The target is a nucleotidyltransferase family protein from Catalimonadaceae, possibly one domain of a longer protein: MSAPEQNAIIILAAGSSSRMGQPKQLLPFEGKTLLQRAAEEALKANTAEVWVVLGCNAEKIRGSAEKLPVKIVINSDWASGMGSSIRTGVHAALKSNASLEGICIMLTDQPYVNAKHLEKLIRTHSSTYKPLIASEYKGILGVPAYFHHTYFSALLQLKADQGARKLILKNQQDVTGIAFPQGITDIDTPEDYHLLKRQHNFT
The binder is a nanobody, and this is the first parent: EVQLVESGGGLVQPGGSLRLSCAASGGTIRNYVMGWFRQAPGKEREFVAAIVTWDGETAYADSVKGRFTISADNSKNTAYLQMNSLKPEDTAVYYCAKYRDSFPDDWGQGTLVTVSS

Here is the predicted structure of the unmutated complex.
Amino acid sequence: MSAPEQNAIIILAAGSSSRMGQPKQLLPFEGKTLLQRAAEEALKANTAEVWVVLGCNAEKIRGSAEKLPVKIVINSDWASGMGSSIRTGVHAALKSNASLEGICIMLTDQPYVNAKHLEKLIRTHSSTYKPLIASEYKGILGVPAYFHHTYFSALLQLKADQGARKLILKNQQDVTGIAFPQGITDIDTPEDYHLLKRQHNFT
Amino acid sequence: EVQLVESGGGLVQPGGSLRLSCAASGGTIRNYVMGWFRQAPGKEREFVAAIVTWDGETAYADSVKGRFTISADNSKNTAYLQMNSLKPEDTAVYYCAKYRDSFPDDWGQGTLVTVSS
């Protein structure tokens, strides 16, 4: 007997973009900001309520997402580390819907993450009943990753300087990896961003 | 490779002030976030303050708001923590950090601050 599917996707966009020198959430890519692209892909996954966690530069960044049907929460503690942003997002999602089956956590700086991959993460939990479904790229497990509600307490107990990958690596017996080689691409520096633009013009 | 060297720690009475410095070498603080963390004996390392070096946005832990001020001087490649109205619970080793996006990545060796009468 299957329960109604109620999931959330949390987009972590509270980071400072250290090394970029400007808010990377707002970098243009194919007519949209990186945040808009991530939010639109999460919305297309069509199985989840979408949350955006803002922090550093929140007022500057808010306008990029406010016209989309996403929910925004502000983490004023963003500088303490990624774990505070995860806790903020998980708390907000659970306050809005205490009956969530699971939560998928993703970033804005992996430009190739798409709705098809997000759907596969969520569906793999439904078909295998494994409580952690992680992306696998270049021999590592990471985000985007789906966390069944049995892991919500662990997410809420993350130390401020810990990310979701901490739980994935600590609990590998509960993890199913989904191959996603494009997940290795992330945008941290201006050089990364320029390379991304070139790779999309290979015709 | 960046190296971060903290200085300015020492023994101070409750109510006193200290200014910590974090000098960076082998890399710039320009276009980065710089932060201060502290670790008291028997406790985990905790966030104190951070500054976005290109636009001056700051963040502070609740326990230090109004007492501590973070600043950066890009021309001297140095971040500072001005600590006023010090309390015994501020006793800790203070670490400077240079962030990689959402989290601190490069760390200094630390400087001890002791607040004691």

Enzymes of this family transfer nucleotides onto other molecules. Both chains are numbered sequentially as shown. Everything here is computed, not measured: the structures are models, and each design is ranked by how favorable a structure predictor finds its interface.

The parent sits on the target's loop from Gly15 to Gln22 and the neighboring helix around Trp78 and Ala79. From CDR1, binder Asn31 and Val33 make backbone hydrogen bonds to target Arg19 and Ser18. In CDR2, Trp54 covers Gly21 and Gln22, and Ala59 rests on Trp78. In CDR3, Tyr99 packs against Ala79, Arg100 pairs with Asp188, and Asp101 pairs with Lys24.

Introducing N31K, V52L and D101Q into the binder decreases its predicted affinity for the target. In the parent, Asn31 bonds to Arg19 through its backbone, Val52 makes only slight contact with Cys56 and Trp78, and Asp101 forms a salt bridge with Lys24. The model gives no reliable pose for the variant, so its new contacts can't be read. Neutral Gln101 cannot keep that salt bridge, which may contribute.

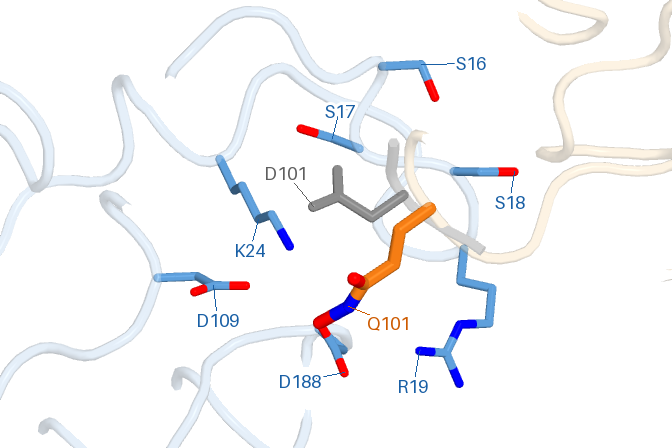
D101Q in CDR3, with the old side chain gray, the new one orange and target residues blue, including Ser16, Lys24 and Asp109. Throughout, dashed lines are the polar contacts of just the one model drawn; the text counts only contacts that most of the models share.

The predicted consequence of Y32R and R100S for complex formation is a loss. Tyr32, in CDR1, lies against target Arg19, while Arg100 in CDR3 touches Arg19 and pairs with Asp188. Again the pose is too uncertain to show what replaces these contacts. One likely problem is charge: the first swap brings a positive side chain towards Arg19, and the second removes the partner of Asp188.

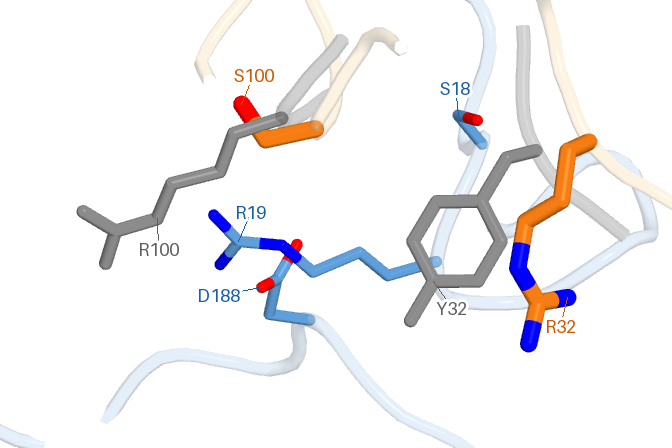
Y32R and R100S beside target residues Ser18, Arg19 and Asp188.

Y32D with D101Y appears to impair predicted binding badly. The parent still has Tyr32 on Arg19 and Asp101 bonded to Ser16 and Lys24. No trustworthy arrangement emerges for the new pair. Tyr101 has no negative charge to offer Lys24, a plausible reason for the drop, though the swaps aren't tested separately.

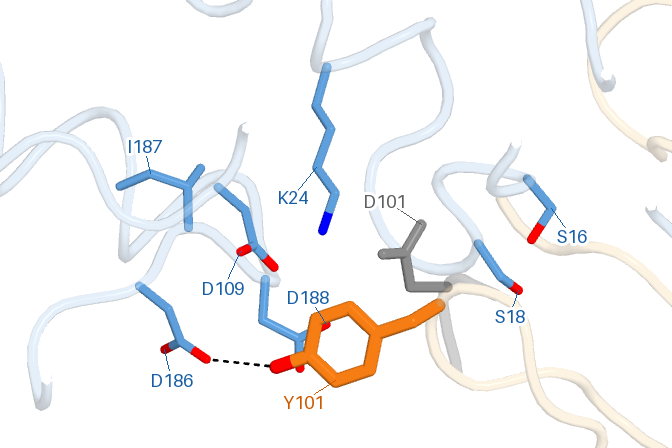
D101Y near target residues Ser16, Lys24, Asp109 and Asp188.

When Y32E, D55G and A59G are modeled together, the complex with the target is predicted to be destabilized. Besides the Tyr32 contact, the parent has two CDR2 contacts at stake: Asp55 pairs with Lys60, and Ala59 packs on Trp78. The variant's own contacts can't be resolved. Glycine has no side chain to restore either CDR2 contact, which may be part of the cost.

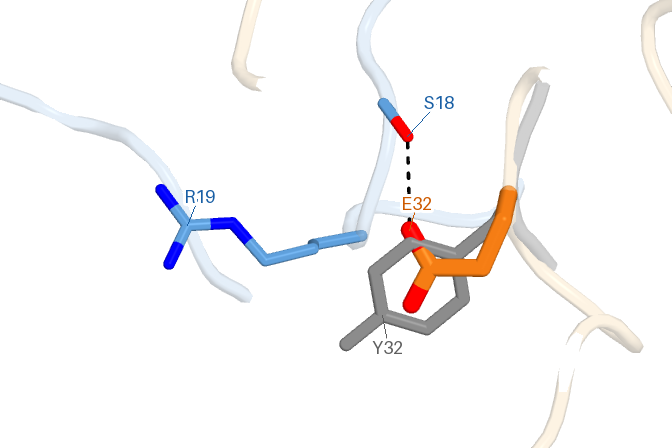
Y32E facing target residues Ser18 and Arg19.

Judged against the parent, the Y32W and S102G variant's predicted hold on the target is much looser. Tyr32 sits on Arg19, and Ser102, in CDR3, only grazes Gly15, Trp78, Gly81 and Met82. The modeled pose is unsettled, and the parent's contacts alone don't explain so large a fall.

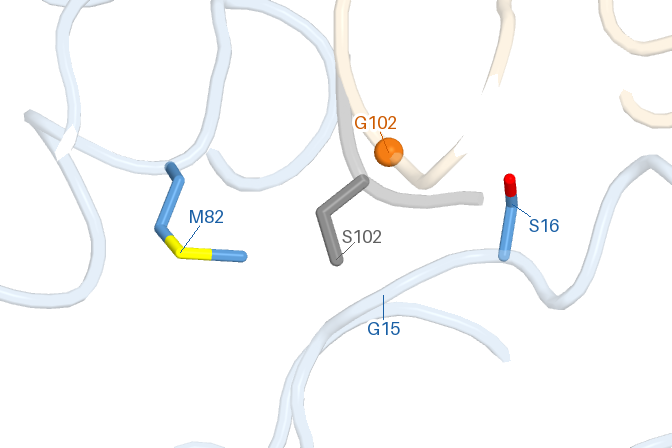
S102G next to target residues Gly15, Ser16 and Met82.

Introduce V33A and S102H and what you get is a large predicted improvement in binding. This design becomes the new parent. Ala33 gives up Val33's packing on Ser16 and Ser18 but keeps the backbone bond to Ser18. His102 now packs on Gly15 and Met82 and pairs backbone to backbone with Met82, while Asp101 gains bonds to the Ser16 backbone. The larger side chain at 102 probably fills space that serine left open, but V33A came with it and may share the credit.

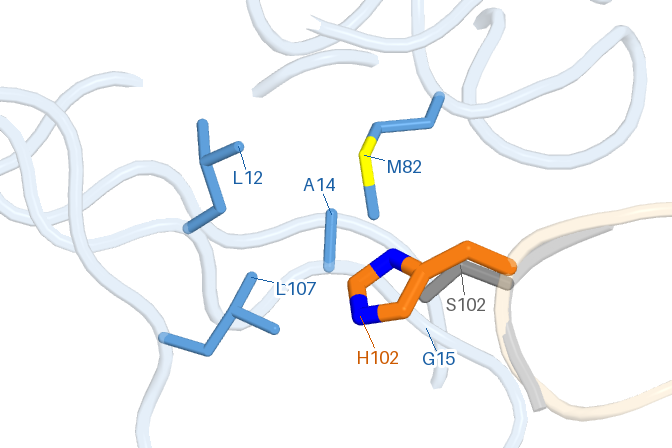
S102H among target residues Leu12, Gly15, Met82 and Leu107.

Introducing Y32F and Y99D into the binder sharply decreases its predicted affinity for the target. Phe32 still packs on Arg19 and adds Ser18. At 99, the parent's tyrosine packs on Ala79 and bonds to its backbone. Asp99 loses both contacts, though it reaches Ser16 and keeps its backbone bond to Ser18. Nearby, Asp101 loses its backbone bonds to Ser16. A small, charged side chain is probably a poor stand-in for an aromatic ring against alanine.

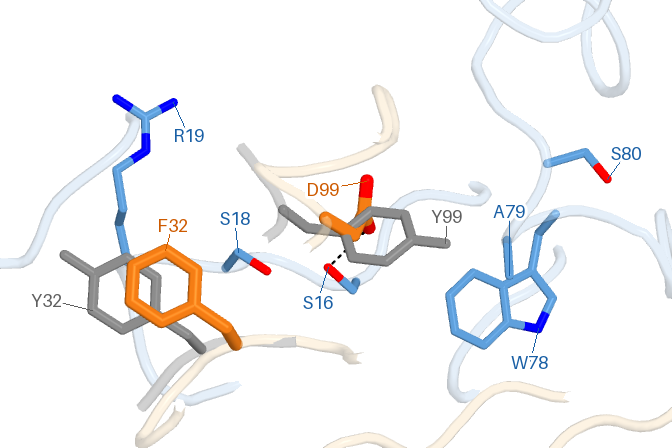
Y32F and Y99D with target residues Ser18, Arg19, Trp78 and Ala79.

The predicted consequence of D55N, A59E and F103L for complex formation is a large loss. Asn55 trades the salt bridge with Lys60 for a hydrogen bond to Asn57. Glu59 still packs on Trp78 and adds Ala79. In CDR3, Phe103 covers Met82, Asp161 and Gln162, whereas Leu103 touches Gly81 and Asp161. Losing the broad aromatic ring at 103 may hurt, but the three swaps can't be separated here.

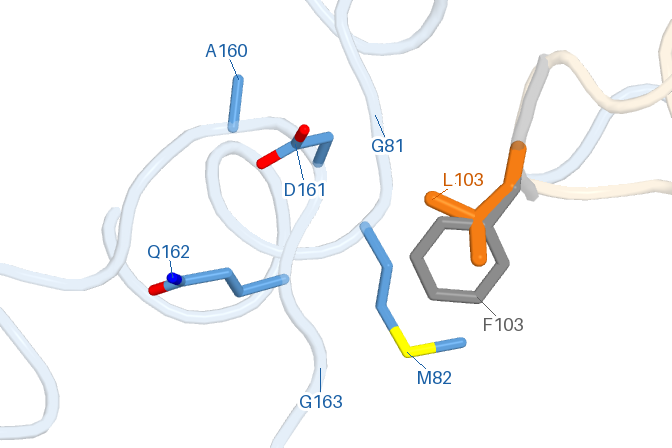
F103L around target residues Gly81, Met82, Asp161 and Gln162.

Y32D, W54Y and H102M together appear to improve predicted binding to the target, and this design takes over as the parent. Asp32 bonds to Ser18 and to the backbone of Arg19. Tyr54 keeps the packing on Gly21 and Gln22, dropping Ser17 but bonding to the Ser16 backbone. Met102 retains the contacts of His102 and adds Leu12. An oily methionine suits Leu12 and Met82, a likely contribution, though the gain belongs to the set.

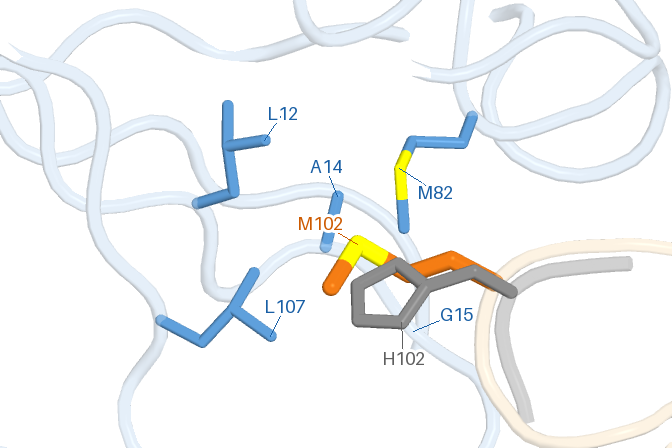
H102M with target residues Leu12, Gly15, Met82 and Leu107.

When Y54M and D55E are modeled, the complex is predicted to be essentially unaffected, and the parent stays. Met54 retains only slight contact with Gly21, losing tyrosine's bond to Ser16. Glu55 makes faint contact with Asn57 and Lys60 in place of aspartate's salt bridge. Meanwhile Asn31 shifts its backbone bonding towards Ser18, and Asp32 picks up Ser16. These new bonds may offset what CDR2 gives up.

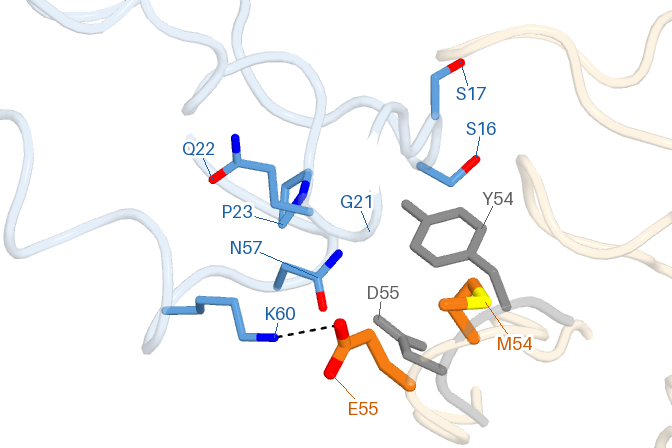
Y54M and D55E near target residues Ser16, Gly21, Gln22 and Lys60.

Judged against the parent, the Y54W, E57F and Y99S variant's predicted hold on the target is far looser. Tyr54 bonds to the Ser16 backbone, Glu57 in CDR2 bonds to the Asn57 backbone, and Tyr99 packs on Ala79. The variant has no dependable pose. Phe57 cannot make glutamate's side-chain hydrogen bond and Ser99 has no ring, so either could contribute.

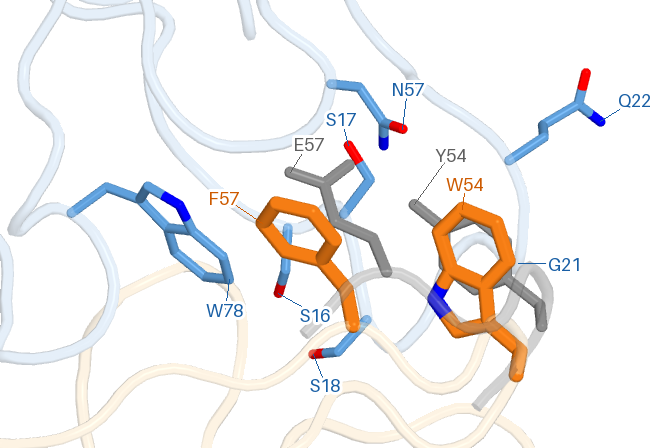
Y54W and E57F beside target residues Ser16, Gln22, Asn57 and Trp78.

Introduce D55N and F103Y and what you get is a predicted improvement in binding, so this design becomes the parent. Asn55 again swaps the Lys60 salt bridge for a hydrogen bond to Asn57. Phe103 packs on Met82, while Tyr103 makes no lasting contact with the target. The polar match between the two asparagines may help, but the contacts explain the gain only in part.

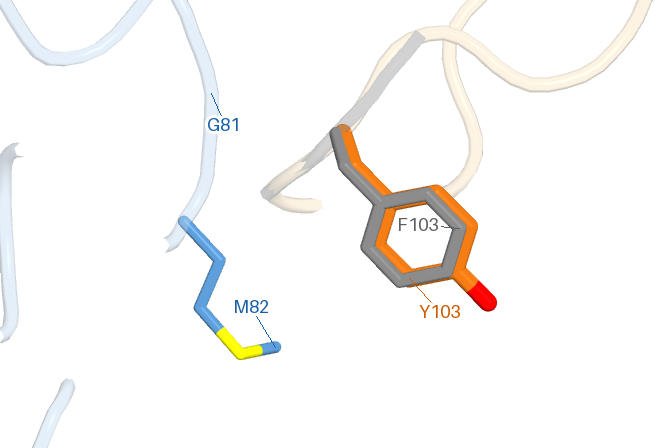
F103Y close to target residues Gly81 and Met82.

Introducing E57Q and A59V into the binder leaves its predicted affinity for the target about unchanged, and the parent is kept. Gln57 makes only light contact where glutamate bonds to the Asn57 backbone and packs on Cys56. Val59 stays on Trp78 and also reaches Ala79. That extra nonpolar contact may balance the weaker one at 57.

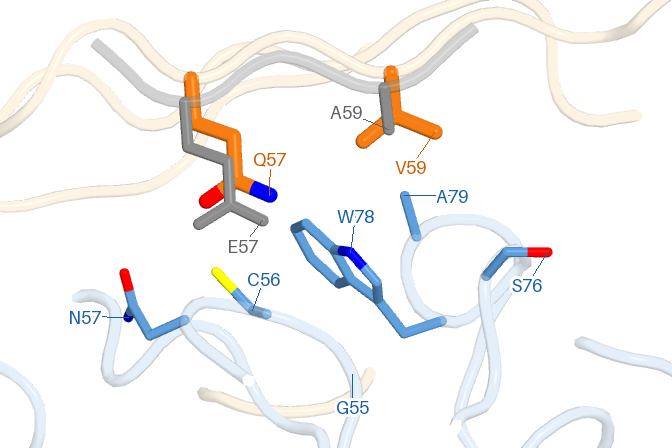
E57Q and A59V with target residues Cys56, Asn57, Trp78 and Ala79.

The predicted consequence of N31I and Y54F for complex formation is a large loss. Asn31's backbone bonds to Arg19 and Gly21 disappear, and Ile31 finds no stable partner. Phe54 still packs on Gly21 and Gln22 and adds Pro23, but it lacks the hydroxyl and loses tyrosine's bonds to Ser16 and Asn57. Asp32 also loses its hydrogen bonds to Ser18 and Arg19. The lost polar contacts probably outweigh the added packing.

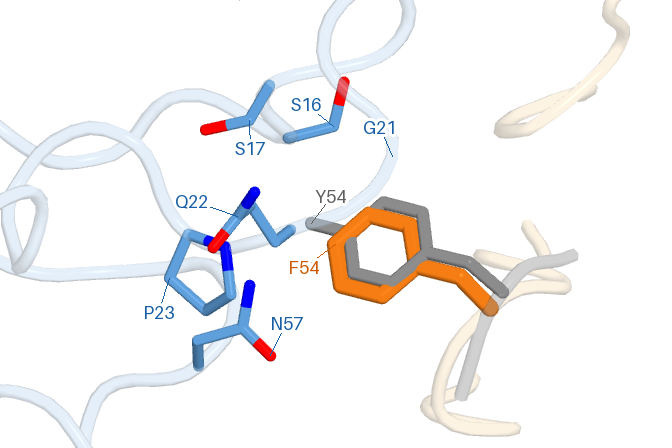
Y54F over target residues Ser16, Gly21, Gln22, Pro23 and Asn57.

A33V with Y99F appears to impair predicted binding severely. In the parent, Ala33 bonds to Ser18 through its backbone, and Tyr99 both packs on Ala79 and bonds to its backbone. The variant's placement is too unsure to compare directly. Phe99 keeps the ring but has no hydroxyl for that bond, one possible cause. The return to valine at 33 may matter as well.

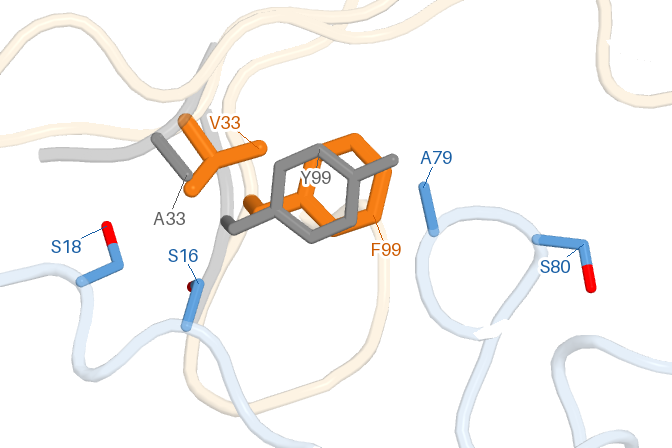
A33V and Y99F near target residues Ser16, Ser18, Ala79 and Ser80.

When Y54S and A59V are modeled, the complex is predicted to be strongly destabilized. Ser54 has no stable contact in place of tyrosine's packing on Gly21 and Gln22 and its bonds to Ser16 and Asn57. Val59 again covers Trp78 and Ala79. Asn31 loses its backbone bonds to Arg19 and Gly21. Since A59V was tolerated alongside E57Q, the small serine is the likelier culprit.

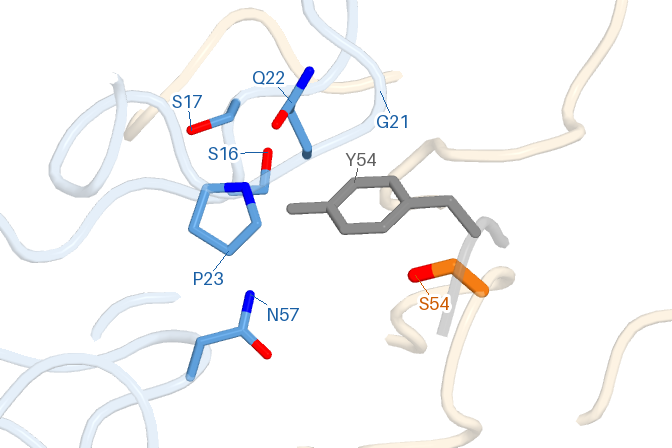
Y54S by target residues Ser16, Gly21, Gln22 and Asn57.

Judged against the parent, the Y54D and Y99V variant's predicted hold on the target is far looser. Asp54 makes no steady contact. Val99 packs on Trp78 and Ala79, but its backbone bond moves from Ser18 to Ser16, and the side-chain bond to Ala79 is gone. Asn31 loses its backbone bonds too. Both swaps remove a tyrosine's ring and hydroxyl, which probably accounts for much of the damage.

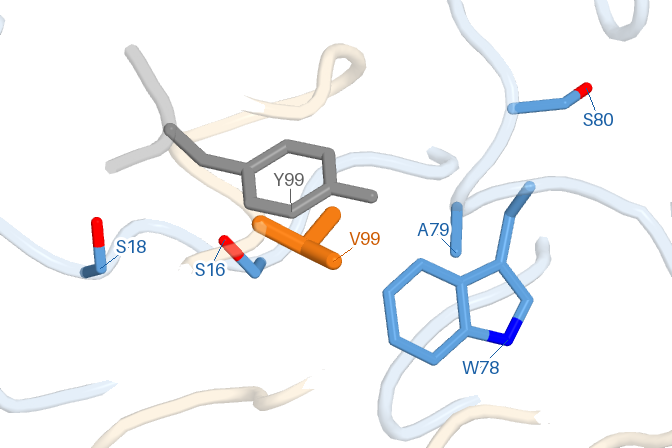
Y99V against target residues Ser16, Ser18, Trp78 and Ala79.

The overall best is therefore the D55N and F103Y design, which also carries Y32D, V33A, W54Y and methionine at 102, and is predicted to bind far better than the starting nanobody: EVQLVESGGGLVQPGGSLRLSCAASGGTIRNDAMGWFRQAPGKEREFVAAIVTYNGETAYADSVKGRFTISADNSKNTAYLQMNSLKPEDTAVYYCAKYRDMYPDDWGQGTLVTVSS

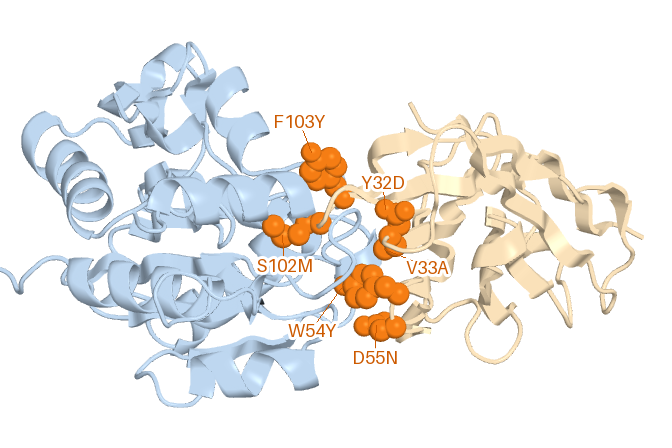
The whole final complex, with the target pale blue, the binder pale orange and side chains that differ from the start shown as orange spheres.

What the predictions favor is a binder that follows the 15–22 loop closely and keeps nonpolar contact with the helix beside it. Tyr99 looks central: aspartate, serine, phenylalanine and valine all accompany large losses, so both ring and hydroxyl seem useful, although every test included another swap. Position 54 favors tyrosine, which combines packing on Gly21 and Gln22 with polar contacts. Serine and aspartate there are best avoided, while methionine was tolerated alongside D55E.

At 102, the predictions favor a side chain that fills the space near Gly15 and Met82. Histidine and then methionine arrive with gains, glycine with a large loss. Alanine at 33 suits the close approach to Ser18. Asp32 can bond to Ser18 and Arg19, but it also appeared in a failed pairing with D101Y, so its value may depend on its neighbors. Asp101 and Arg100 are worth keeping for their opposite charges, Lys24 and Asp188, and Asn31 for its backbone bonds, with the caution that none was changed alone.

Around the edge, asparagine at 55 appears in both a gain and a loss, so it is acceptable rather than decisive. Position 59 should stay small and nonpolar: valine seems tolerable, while glycine and glutamate came with losses. Tyrosine at 103 is favored over leucine, for reasons the contacts leave unclear.